How can a small antibody domain grip a surface that mixes greasy side chains, charges and loop backbone? Nonpolar groups gain from being covered, but any polar group that loses its water needs a new partner. That is the problem posed by this site on a DUF664 domain-containing protein from Kribbella.

The target sequence, possibly one domain of the protein: MELTGSDFDRIRREHLRGVRRHDFALLWLAAEQRADALKARRREDSYLAGVVSTCRWIANAGVTFDEPIDGRHGESARSPIGCRSSSAIEELIESEASEAERLSARGWDPPGMPGYVAGVTATFAWTWRRSHRPPIEVSGLLAG

The starting binder, a nanobody: EVQLVESGGGLVQAGGSLRLSCVASGISSSIYPMAWYRQPPGNERDWVATIFNDYIGAADSVKGRFTVSRDNAKNTLYLQMNSLEPEDTATYYCWDYNYGIWGQGTLVTVSS

Residues are numbered sequentially along each chain, without an antibody numbering scheme. Every structure and verdict here is a model's prediction, and none comes from an experiment. Each design makes swaps in the baseline, the best binder so far. The first baseline is the starting nanobody, which the model cannot place reliably on the target.

## Design 1

With F52G and Y55R in the binding loop CDR2, predicted binding is weaker. Two aromatic rings give way to a flexible glycine and a charged arginine. Neither version docks convincingly, so contacts cannot explain the difference.

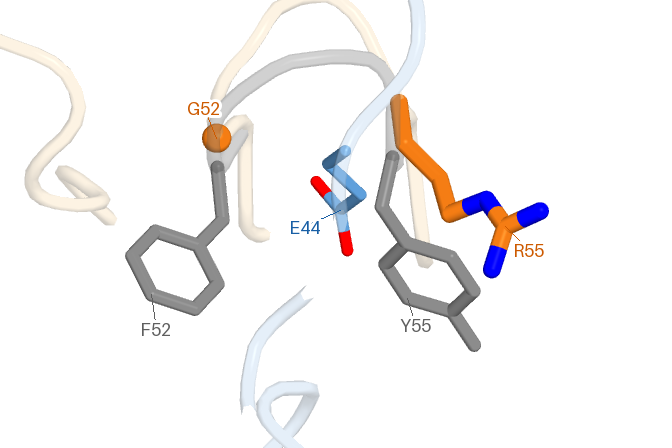
F52G and Y55R with target E44, the old binder laid onto the new pose; old side chains are gray, new ones orange and target residues blue. In every panel, a dashed line is a polar contact in that particular model; some don't hold up in repeat predictions, and the text doesn't count them.

## Design 2

T50I and I56T, also in CDR2, give a design that is inferior by the score. One position loses a hydroxyl and the other gains one, but the pose remains too uncertain to interpret.

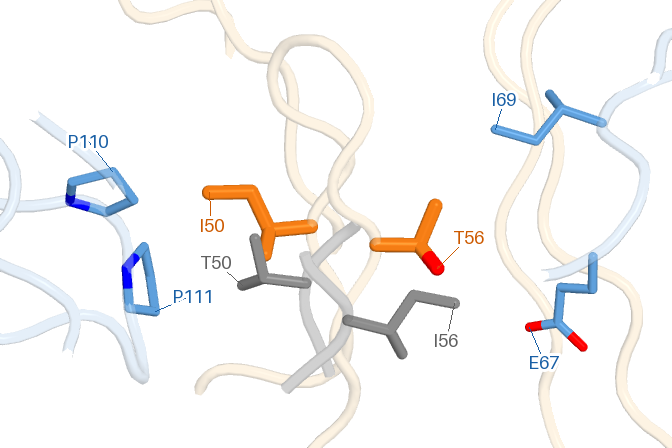
T50I and I56T, shown with target E67, I69, P110 and P111.

## Design 3

Pairing Y32E in CDR1 with F52R weakens predicted binding. Charges are costly to bury without partners, though with no dependable pose that explanation is only a guess.

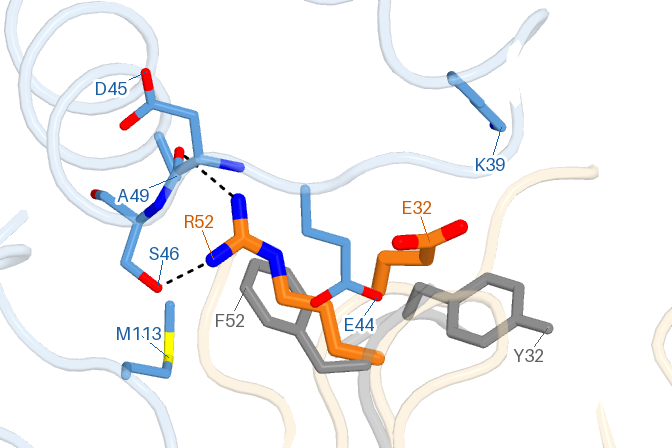
F52R and Y32E with target K39, E44, D45 and M113, the old binder laid onto the new pose.

## Design 4

S29F in CDR1 and Y55K in CDR2 leave the design inferior by the score. Adding a ring to one loop and removing one from the other still yields no credible pose. The starting nanobody remains the baseline.

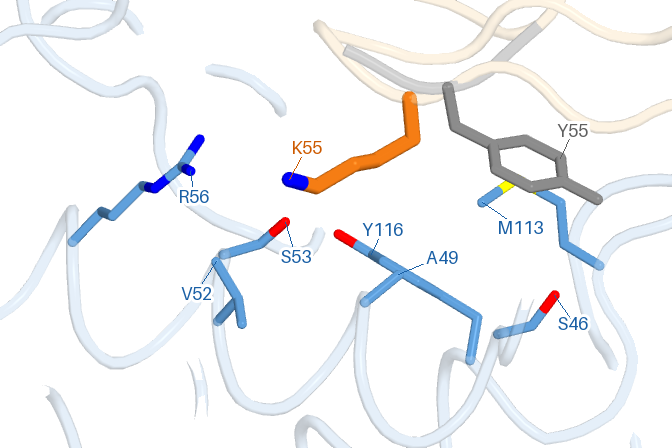
Y55K, shown with target A49, V52, S53, R56 and Y116.

## Design 5

With D54E and G57S in CDR2, predicted binding is much stronger, and a confident pose appears. Binder E54, one carbon longer than aspartate, forms a salt bridge with target R56 and lies against target V63 and F65. Binder S57 hydrogen-bonds to the backbone of target G112.

Extra reach at 54 and a less flexible backbone at 57 could both help, but their effects cannot be separated. Both swaps enter the baseline.

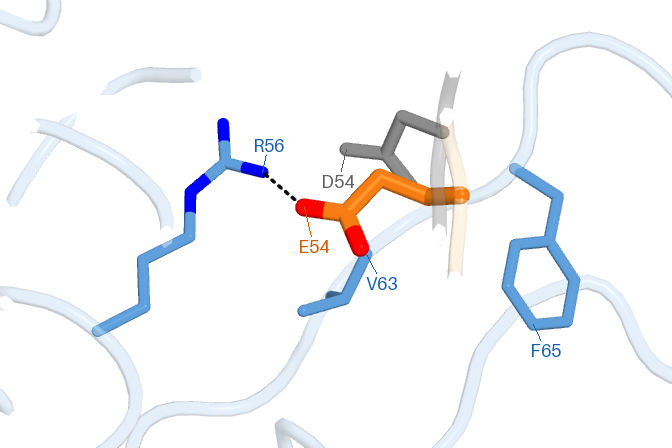
D54E, shown with target R56, V63 and F65.

## Design 6

S30W in CDR1 and W95M in CDR3 make predicted binding weaker. Binder W30 reaches target G82, R84 and E99, where serine had no lasting contact. However, binder M95 loses the tryptophan's packing against target W108 and P111. A broad ring probably suits that aromatic and proline surface better than a flexible chain, although either swap could be responsible.

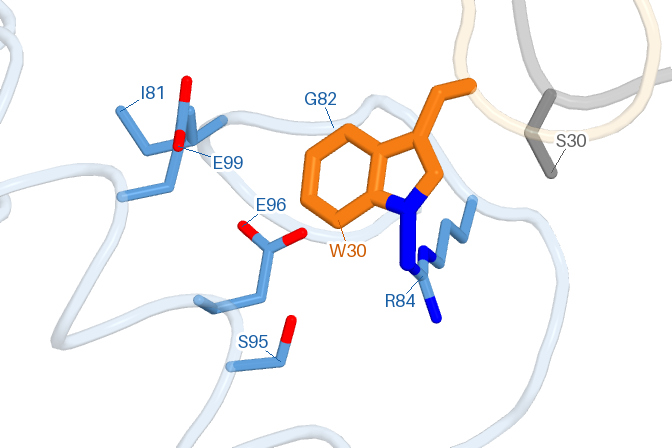
S30W with target G82, R84 and E99, the old binder laid onto the new pose.

## Design 7

F52H with E54D is about level by the score, so the baseline stays. Binder F52 sits among target C83, P110, M113 and Y116. Histidine keeps all but M113 and adds a hydrogen bond to the backbone of target P80. Binder D54 loses target F65 but retains the salt bridge, so glutamate's extra length appears unnecessary for reaching target R56.

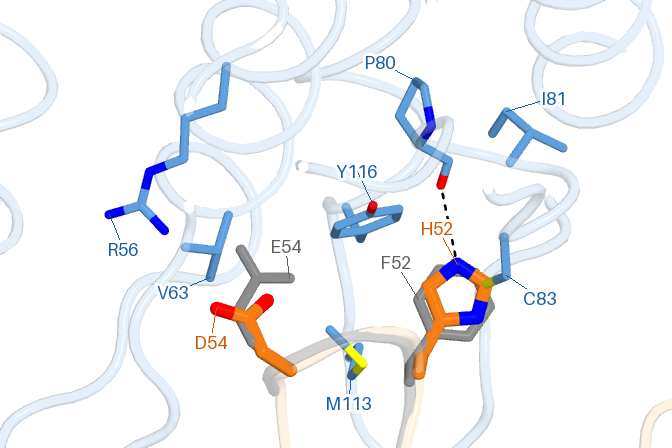
F52H and E54D, shown with target R56, P80, C83, M113 and Y116.

## Design 8

Predicted binding is weaker with Y32F and N53Y. Binder F32 settles against target C83, which tyrosine only grazed. Binder Y53 keeps asparagine's contact with target R78 but loses target C83 and a hydrogen bond to the backbone of target S79. Binder E54 also leaves target V63. The larger ring at 53 may fit this loop poorly.

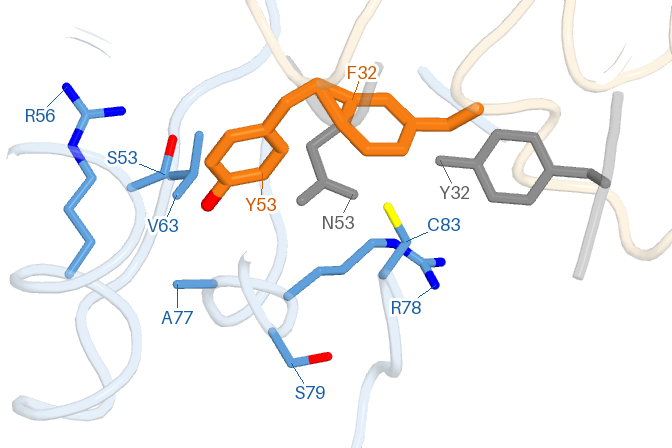
N53Y and Y32F, shown with target R78, S79 and C83.

## Design 9

S28G in CDR1 and Y55W produce a design that is superior by the score, and both are carried forward. Binder Y55 packed against target A49, M113 and Y116 and hydrogen-bonded to the backbone of target A49. Tryptophan keeps the packing on target A49 and M113, trades target Y116 for V52, and bonds to target S53 instead.

The larger ring plausibly covers this nonpolar helix face better. Position 28 makes no stable contact either way, though glycine could act through loop shape.

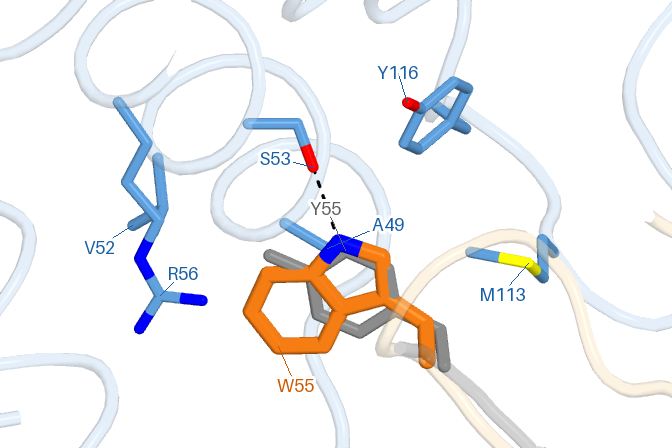
Y55W, shown with target A49, V52, S53, M113 and Y116.

## Design 10

F52L and the CDR3 swap Y97R leave predicted binding essentially unchanged, and neither is kept. Leucine touches the same target residues as phenylalanine, suggesting that position 52 needs bulk more than aromaticity. Binder R97, like tyrosine, lies against target W108 and hydrogen-bonds to the backbone of target I81. Both side chains offer a flat face and a hydrogen-bond donor.

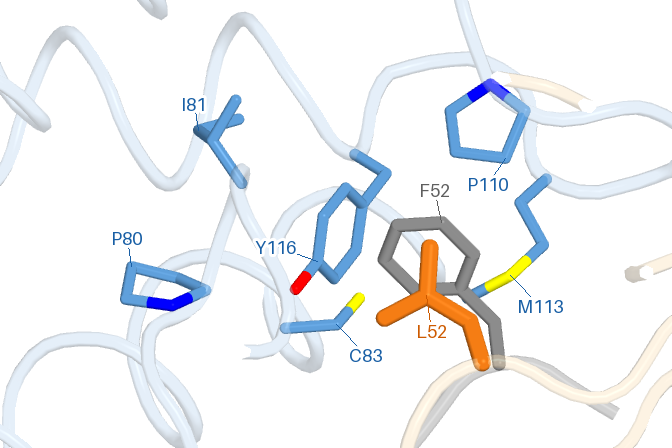
F52L, shown with target C83, P110, M113 and Y116.

## Design 11

With F52S and E54D, predicted binding is much weaker. Binder S52 retains only target M113, giving up target C83, P110 and Y116. Binder D54 keeps its salt bridge but sits near the like charge of target E75. Since aspartate was tolerated alongside H52 on an earlier baseline, the underfilled pocket is the likelier cause, with repulsion perhaps adding to it.

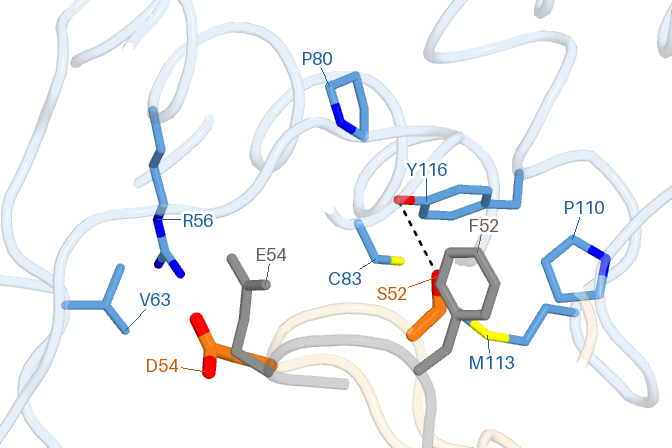
F52S and E54D, shown with target R56, C83, P110, M113 and Y116.

## Design 12

Combining P33F in CDR1 with F52L strengthens predicted binding, and this becomes the baseline. Binder P33 touched target C83, whereas phenylalanine lies against target W108, P110 and P111, whose rings offer broad nonpolar surfaces. Binder L52 holds target P110, M113 and Y116 but releases C83.

The pose shifts: binder S30 gains hydrogen bonds to target E75 and R78, while binder N53 loses its contacts. F52L brought no gain in design 10, which points toward F33 or the pairing.

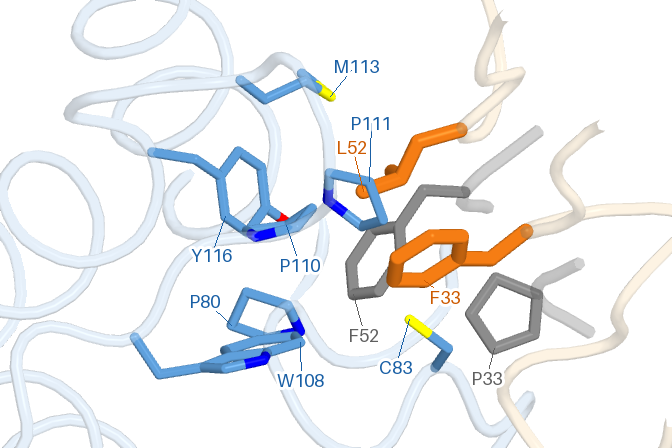
F52L and P33F, shown with target C83, W108, P110, P111 and M113.

## Design 13

S30F and I56H make little difference to predicted binding and are set aside. Binder F30 gives up serine's hydrogen bonds and finds no regular partner, while binder H56, like isoleucine, only brushes target E44. The pose moves, and a new hydrogen bond from binder Y32 to target R78 may compensate.

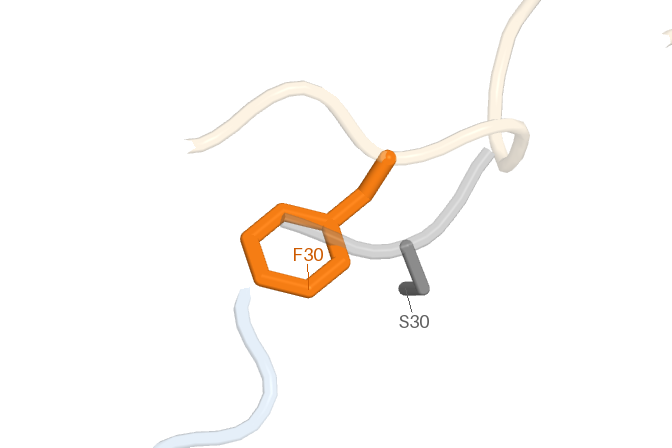
S30F, with the old binder laid onto the new pose and no target residue close enough to draw.

## Design 14

The design carrying F33W and S57V is inferior by the score. Binder W33 keeps target W108 and P110 but exchanges P111 for C83. Binder V57 loses the hydrogen bond to target G112 while adding packing against target E44 and M113. The bigger ring or the branched valine may fit awkwardly, but the contacts do not settle which.

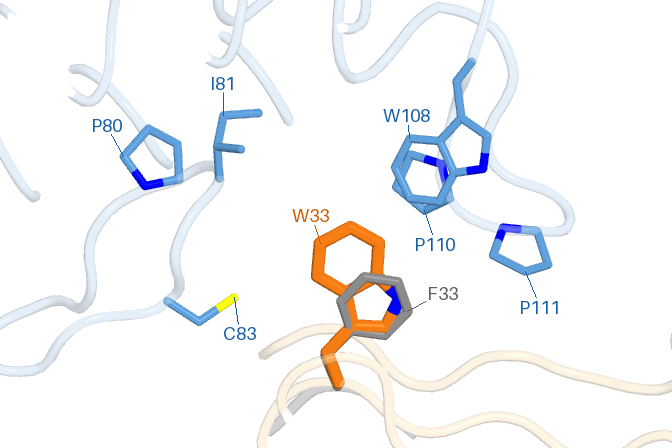
F33W, shown with target C83, W108, P110 and P111.

## Design 15

T50Y and the CDR3 swap N98Y make predicted binding much weaker, and the model can no longer place the binder reliably. In the baseline, binder T50 and N98 hydrogen-bond to the backbone of target P111 and G82, respectively. Short side chains reach backbone only at close range, so a tyrosine at either position may crowd the interface.

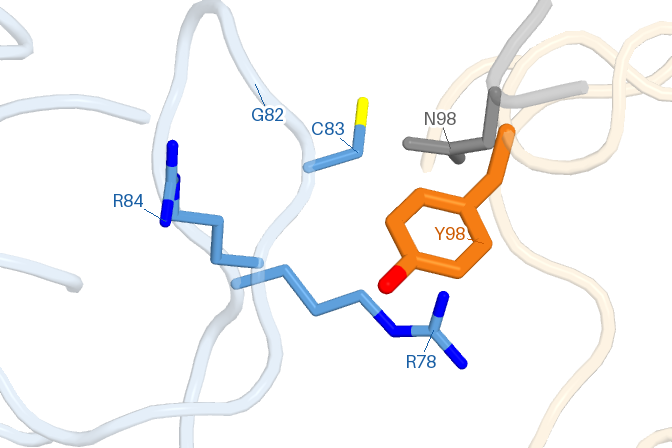
N98Y, shown with target R78, G82, C83 and R84.

## Design 16

With S29E and S57N, the score is about the same and the baseline holds. Binder S29 scarcely met target R78, and glutamate makes no lasting contact. Binder N57 preserves the hydrogen bond to the backbone of target G112, as another small donor reasonably might.

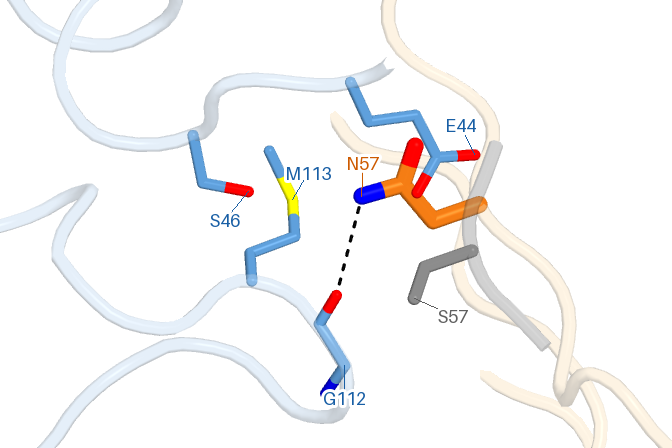
S57N, shown with target E44, S46, G112 and M113.

## Design 17

S57M and N98G leave predicted binding roughly where it was, and neither is adopted. Binder M57 replaces the hydrogen bond with packing across target E44, G112 and M113. Binder G98 loses the bond to target G82. Neither bond therefore looks essential, which supports crowding as the explanation for design 15.

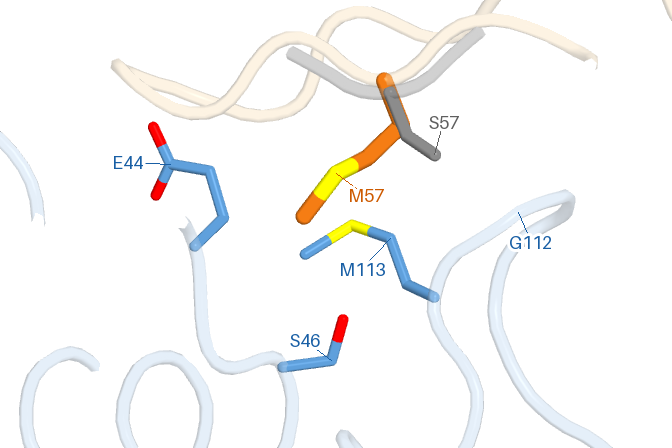
S57M, shown with target E44, S46, G112 and M113.

## The final binder and its site

Design 12 is the best overall, with a confident modelled interface and much stronger predicted binding than the start. It carries S28G, P33F, F52L, D54E, Y55W and G57S.

Its sequence: EVQLVESGGGLVQAGGSLRLSCVASGIGSSIYFMAWYRQPPGNERDWVATILNEWISAADSVKGRFTVSRDNAKNTLYLQMNSLEPEDTATYYCWDYNYGIWGQGTLVTVSS

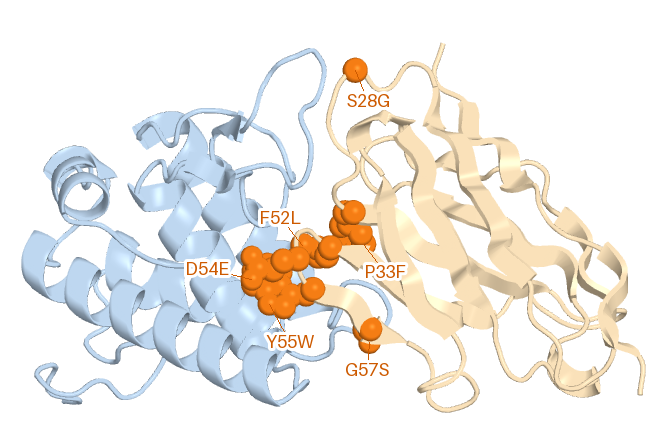
The final complex, with the target pale blue, the binder pale orange and side chains that differ from the start as orange spheres.

The predictions favor nonpolar cover for the target loop running from W108 to M113. Binder F33, W95 and framework W47 provide rings there, and position 52 needs a substantial side chain, such as leucine or phenylalanine, against target P110, M113 and Y116. Tryptophan at binder 55 suits the helix face at target A49 and V52, beside an acid at binder 54 that pairs with target R56.

Around this core, binder T50 and Y97 hydrogen-bond to target backbone, with arginine a plausible substitute at 97. Binder positions 29, 56 and 57 appear more forgiving.

Because every swap was tested in a pair, the cautions are inferences. The predictions argue against shrinking binder 52 to serine, removing the ring at 95, or placing tyrosine at 50, 53 or 98, where compact side chains seem to fit best.